# Substitutions in a minibinder against Yersinia gp38

The target is the Yersinia tail assembly chaperone gp38, or one domain of it: MKINILDKNGFYVEDHVEGELPTYWTKDLVGNGYYKAQYQEANIDVDTGEWTGGTWVETSGPSLDDLNRAKQQFNDDSIIKKNQMINDASTRISILNDRIEIGEERQDELLEWKLYRIALDDIDISIIPIVWPVIPSR

The starting binder is: SLLFENEEFAKFILKLAYWIYKRSQKGQDKEKLIKLYTKEVKELFKGELSEENIKEVEKRLRLYVEFFEEKFKNQ

Computed backbone of the complex, before any changes:
Amino acid sequence: MKINILDKNGFYVEDHVEGELPTYWTKDLVGNGYYKAQYQEANIDVDTGEWTGGTWVETSGPSLDDLNRAKQQFNDDSIIKKNQMINDASTRISILNDRIEIGEERQDELLEWKLYRIALDDIDISIIPIVWPVIPSR
Amino acid sequence: SLLFENEEFAKFILKLAYWIYKRSQKGQDKEKLIKLYTKEVKELFKGELSEENIKEVEKRLRLYVEFFEEKFKNQ
């Protein structure tokens, strides 16, 4: 006969199908769909350890560690994007300065890229939503 | 919305939706998971997301979970 093993506080521990009965248990099987199931408001038979008449309650959400790692990845992705966009702008600015030095008329384009790079530097990635400035068209 | 025009945030929500999808494939209740993950996102970004943002997160989680269900239904 299949039962569920409980700890002293009514939390699901594991399934039990054969052998000697555990200290605390129930025939009211939890099934699937819980992160951390607790059999609440049950009657407990002190002689047998059987819990009856309770209700299975979900007592936990998603793993905090998994969620924190996912948020950290979002933060890291945002930092990487900001840094890459700044580096690309810096490379473009360096090339435009070289072209001006040899006589090309690139001053307006240079100004647009400098303003873009300043806008990137001003972004605080800790504030949501993060809105990336529009890349210059030239 | 500006929130989901951000590629990095959309990827974050997509990852959470994939976790919901995987757990629902193991028999966990999909709608309860969507509600739980929406609540956890609200707490992770406490003070940064408006109530409209939170409603949008829930809608996107559901949309992305349904996307995974359709994409993998022949596997």

All structures and binding effects described here are computer predictions, not laboratory measurements.

## F45M

Problem: Does F45M improve predicted binding over the starting design, which is the current lead?

Solution: No, predicted binding falls sharply, so the lead stays. The binder's loop residue F45 rests against target K71, F74 and I128, whereas the mutant has no reliable placement. Flexible methionine probably fills this site less well than a flat ring.

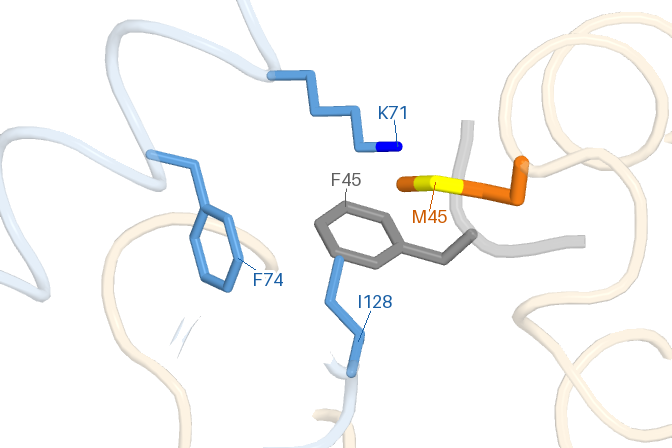
F45M beside target K71, F74 and I128, with the old side chain gray, the new one orange and target residues blue. Throughout, dashed lines are the polar contacts of just the one model drawn; only those that persist from model to model count as bonds in the text.

## E8Y and Y37D

Problem: What would you expect from E8Y and Y37D together?

Solution: Expect much weaker binding, with no dependable pose. In the binder's first helix, E8 forms a salt bridge with target K81, hydrogen-bonds to target W132 and touches target F74 and D77. In its second helix, Y37 lies against target P62. One substitution removes a paired charge and the other a ring, and their effects cannot be separated. Neither is kept.

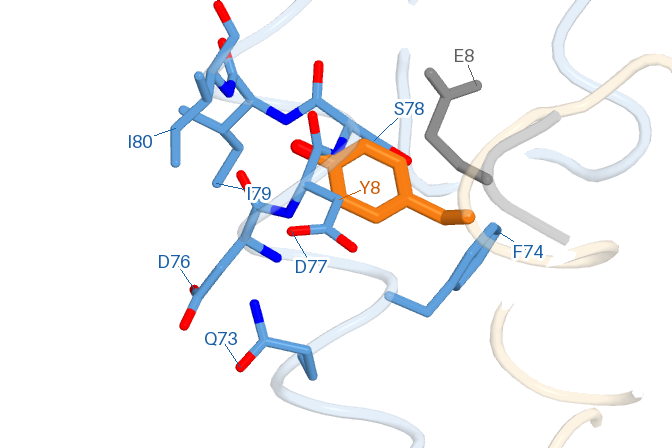
E8Y overlaid on the lead's pose, near target F74, D77 and S78.

## F45Y

Problem: Is the F45Y mutant predicted to bind more tightly than the current lead?

Solution: No, far less tightly, and it is dropped. Tyrosine preserves the ring that meets target K71, F74 and I128, yet no convincing complex emerges. Together with F45M, this suggests a site that suits phenylalanine's shape and poorly accommodates an added hydroxyl.

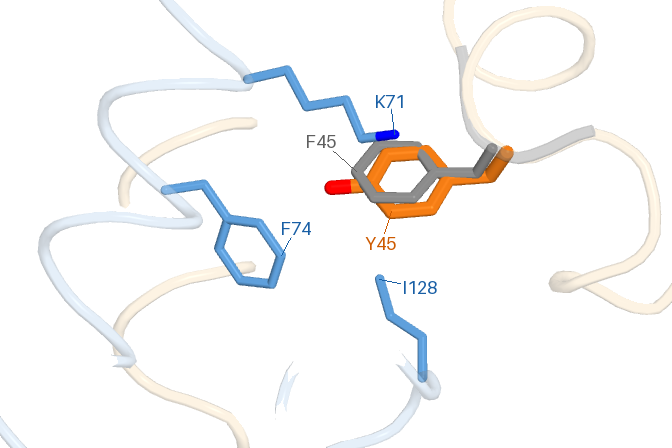
F45Y overlaid on the lead's pose, with target K71, F74 and I128.

## R60Q

Problem: Is R60Q better, worse or a tie in predicted binding?

Solution: Worse, so it is set aside. Neither residue at this position in the binder's third helix touches the target consistently, and binder E7 even gains a salt bridge to target K81. The contacts do not explain the decline.

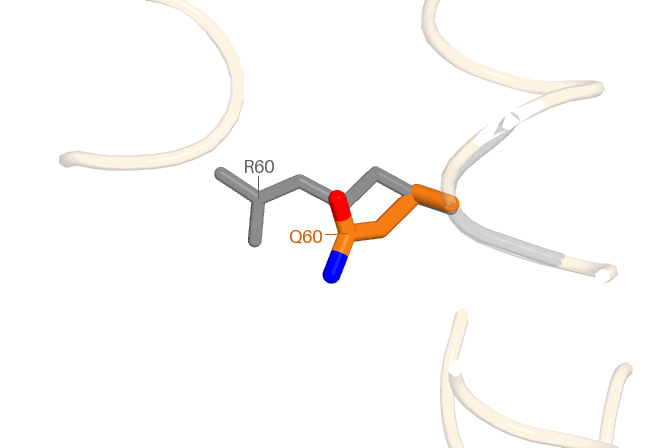
R60Q, with no target residue near enough to draw.

## L3K and R23L

Problem: Does the mutant with L3K and R23L retain less predicted affinity than the current lead?

Solution: Yes, far less, and its placement is uncertain. The binder's loop residue L3 only grazes target I128 and P129, while its first-helix R23 lies against target Y35 and hydrogen-bonds to it. The pair puts a charge beside nonpolar residues and removes a hydrogen-bond donor. Either could be responsible, and both are discarded.

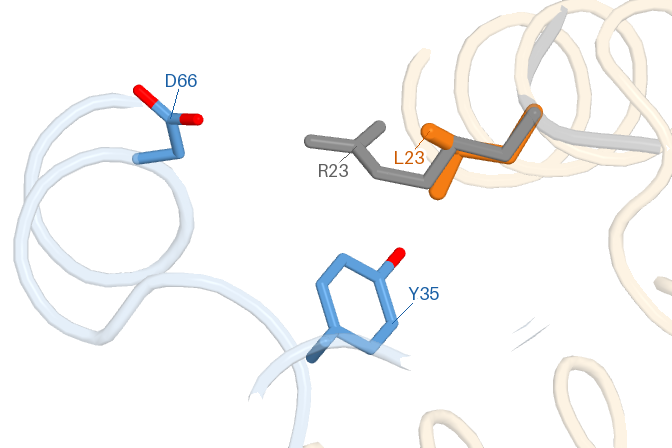
R23L overlaid on the lead's pose, with target Y35 and D66.

## L3Y

Problem: Does L3Y on its own help the binder hold the target?

Solution: No, modelled binding drops steeply and the lead is unchanged. The mutant finds no trustworthy pose. Leucine may fit beside target I128 and P129 better than either tyrosine or lysine, though its light contact hardly accounts for so large a loss.

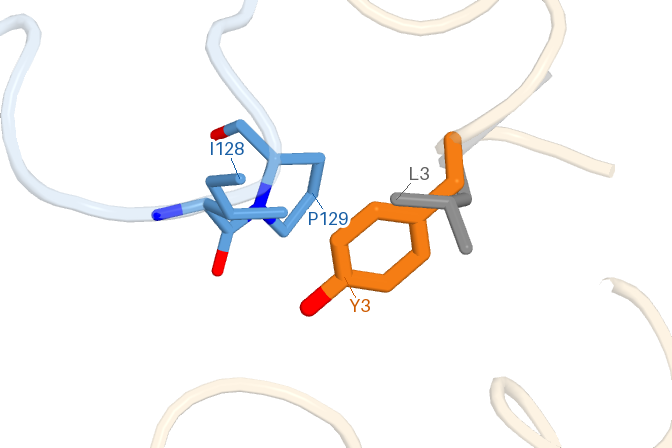
L3Y overlaid on the lead's pose, with target I128 and P129.

## Y37R

Problem: What should happen to binding with Y37R?

Solution: Expect it to weaken greatly, so tyrosine stays. Binder Y37 leans on target P62, and with arginine the complex is no longer predicted reliably. Aromatic rings often stack well on proline, and a flexible, charged chain may be a poor replacement.

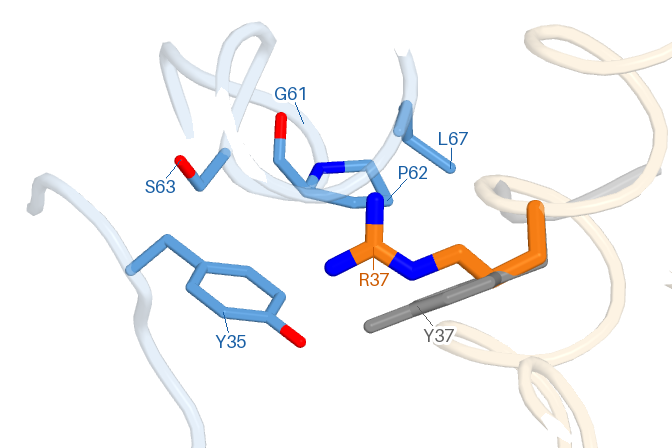
Y37R overlaid on the lead's pose, near target Y35, P62 and L67.

## Y37F

Problem: Does the Y37F mutant grip the target more tightly than the current lead?

Solution: No, its predicted grip is much looser, and it is not kept. Phenylalanine still offers target P62 a ring, but yields no credible pose. A ring alone is evidently insufficient. The hydroxyl seems to matter, although no hydrogen bond from it to the target explains why.

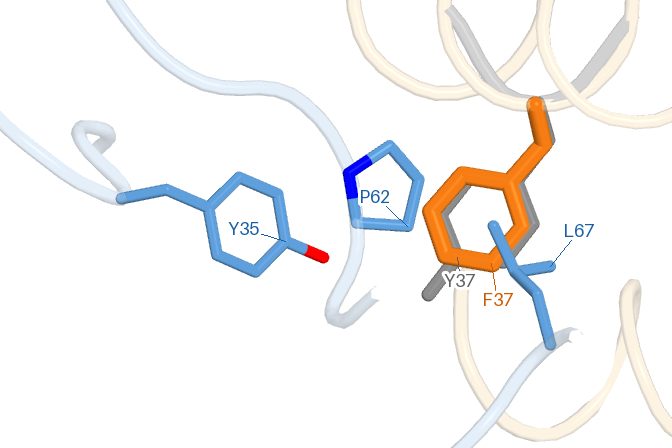
Y37F overlaid on the lead's pose, with target Y35, P62 and L67.

## L2E

Problem: How would you rate L2E: better, worse or tied?

Solution: Far worse in the prediction, so leucine remains. In the binder's opening loop, L2 nestles against target P129, while the mutant lacks a dependable placement. Glutamate probably trades a useful nonpolar contact for a charge that proline cannot pair with.

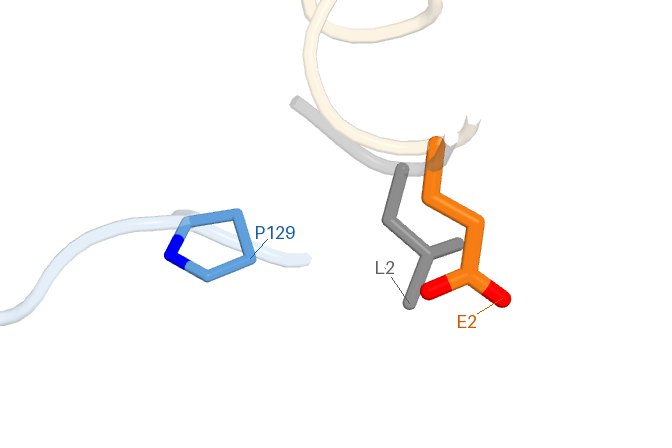
L2E overlaid on the lead's pose, with target P129.

## W19K

Problem: Does W19K leave the binder with less affinity than the current lead?

Solution: Yes, much less is predicted, and the lead stands. W19, in the binder's first helix, sits against target D66. Lysine might seem a natural partner for aspartate, but no reliable complex forms in the model. The position may need nonpolar packing more than an opposite charge.

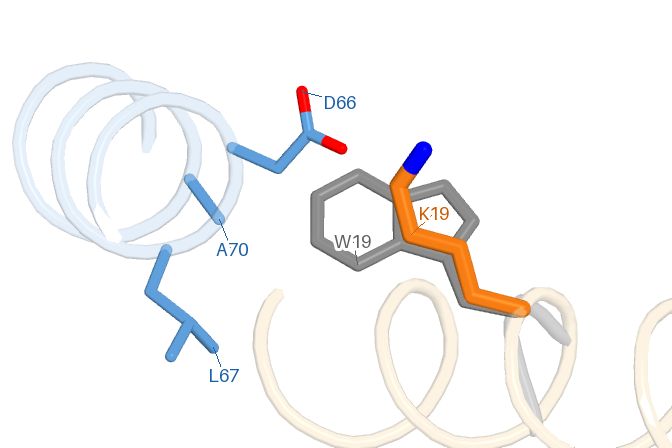
W19K overlaid on the lead's pose, with target D66, L67 and A70.

## G27N

Problem: Does G27N make binding any stronger?

Solution: No, predicted binding stays about the same, and glycine is retained. This binder loop position makes no lasting target contact with either residue. Binder E7 picks up a salt bridge to target K81, with no evident benefit.

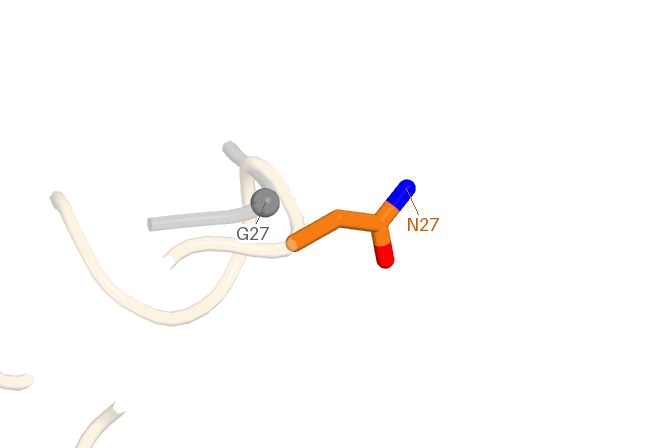
G27N, with no target residue close enough to show.

## R23K

Problem: What do you expect of R23K?

Solution: Expect stronger binding, making this mutant the current lead. Binder R23 gives up its packing and hydrogen bond with target Y35, and lysine merely brushes target S60 and G61. However, binder D29 gains a backbone hydrogen bond to target Y35, binder K32 settles against that same ring, and binder L36 meets target E58. The gain plausibly comes from these neighbors rather than from lysine's own contacts.

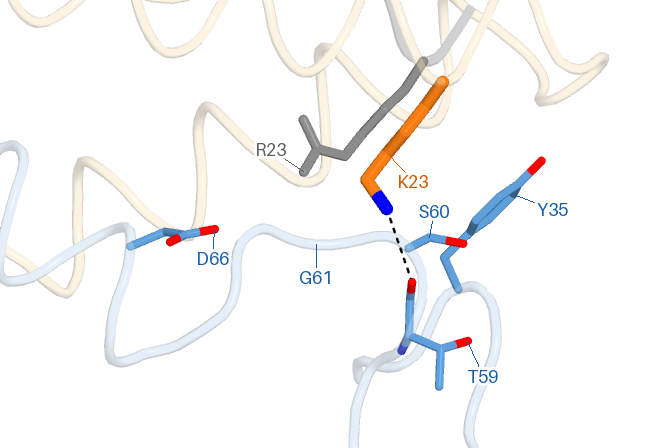
R23K with target Y35, S60, G61 and D66.

## E48Q

Problem: Does adding E48Q give tighter binding than the current lead?

Solution: Yes, tighter in the model, and it joins R23K in the lead. The binder's loop residue E48 already lies against target I128. Glutamine keeps that contact and adds a hydrogen bond to the same residue's backbone. Its amide can donate a hydrogen bond, which charged glutamate cannot, and this likely explains the gain.

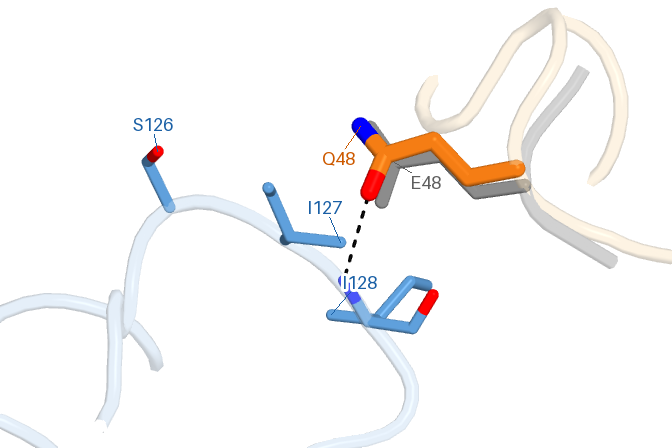
E48Q with target S126, I127 and I128.

## Y37W

Problem: Would you call Y37W better, worse or a tie?

Solution: Worse, by prediction, so it is not adopted. Binder Y37 now touches target G61 and P62, whereas tryptophan touches target P62 and L67. Binder W19 gains contact with target A70, but binder L44 loses its backbone hydrogen bond to target K71. The larger ring may shift the fit, and like the other replacements here it lacks tyrosine's hydroxyl.

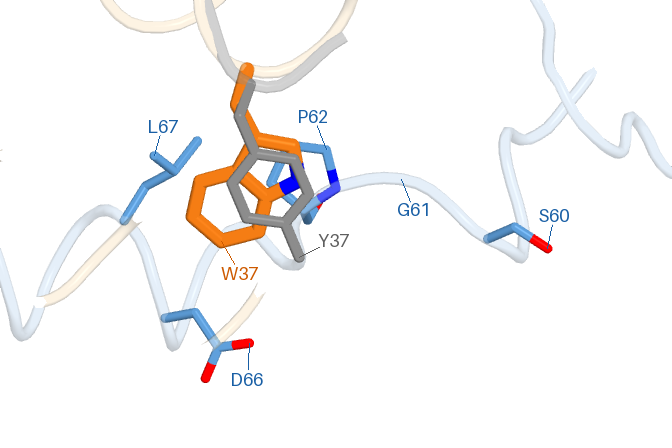
Y37W near target G61, P62 and L67.

## Q48Y

Problem: Does the Q48Y mutant hold less affinity than the current lead?

Solution: Yes, its computed affinity is far lower, so glutamine stays. Binder Q48 both touches target I128 and hydrogen-bonds to its backbone, while tyrosine gives no convincing pose. Since glutamate also allows a complex, the ring's bulk is a likelier cause than the missing amide alone.

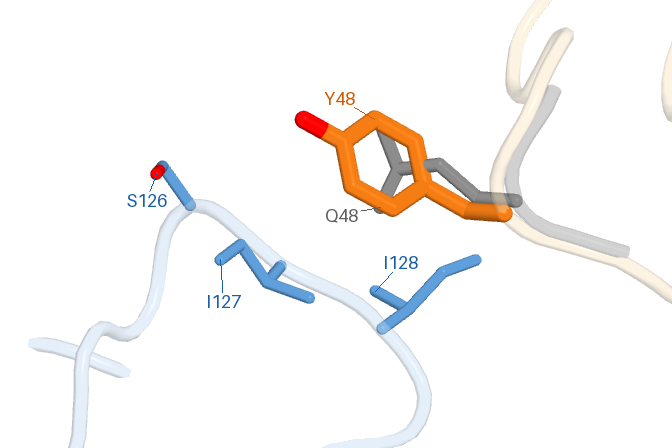
Q48Y overlaid on the lead's pose, with target S126, I127 and I128.

## W19M and K23R

Problem: Do W19M and K23R together improve binding?

Solution: Yes, predicted binding rises, and both enter the lead. Binder W19 touches target P62 and D66, while methionine keeps only the latter. The restored R23 hydrogen-bonds to the backbone of target S60, which lysine only skimmed, instead of returning to target Y35.

Binder Q28, L36 and K39 gain contacts with target Y35, P62 and G33, respectively. Binder Q28 loses a hydrogen bond to target S60, and binder L44 loses its backbone hydrogen bond to target K71. A slimmer nonpolar residue may let arginine and its neighbors settle differently, but neither substitution can be credited alone.

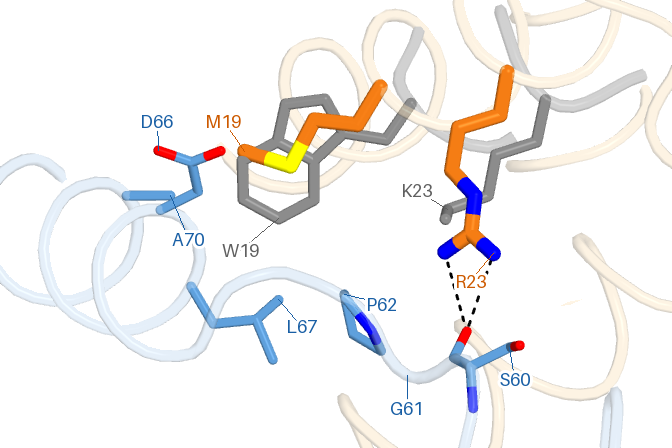
W19M and K23R near target S60, G61, P62 and D66.

## What the target wants from a binder

The best design carries W19M and E48Q, with position 23 back to arginine: SLLFENEEFAKFILKLAYMIYKRSQKGQDKEKLIKLYTKEVKELFKGQLSEENIKEVEKRLRLYVEFFEEKFKNQ

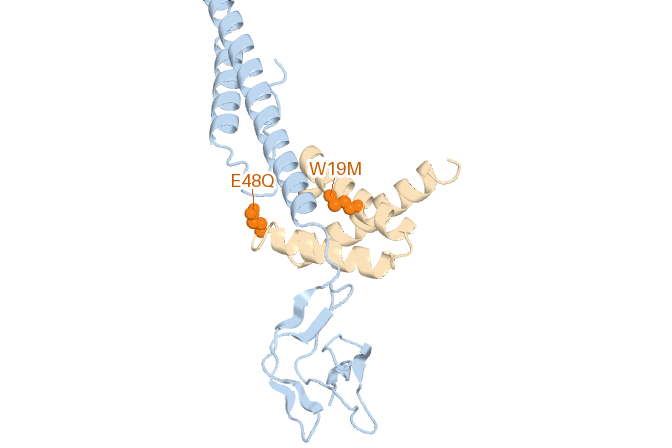
The final complex, with the target pale blue, the binder pale orange and side chains that differ from the start as orange spheres.

This design is predicted to bind far better than the start, with a confidently modelled interface.

Around the target's helical face, the predictions favor aromatic packing flanked by polar contacts. Binder F9, F12 and F45 all meet target F74, and position 45 prefers phenylalanine to methionine or tyrosine. Binder E8 pairs with target K81 and hydrogen-bonds to target W132, while binder K11 pairs with target D77, though neither residue is tested alone.

Along the target loop from I128 to V131, they favor leucines at binder positions 2 and 3 and amides that reach the backbone: binder N6 to target I130, and binder Q48 to target I128.

Near target S60, P62 and D66, they favor binder Y37, a nonpolar residue at binder position 19 and a basic one at 23, with M19 and R23 the best pairing tried. Binder Q28, D29, K32 and L33 gather around target Y35.

The predictions argue against glutamate at binder position 2, lysine at 19, tyrosine at 3 or 48, and replacing F45 or Y37, even with close relatives. They also advise caution away from the interface, where R60Q lowers predicted binding without touching the target.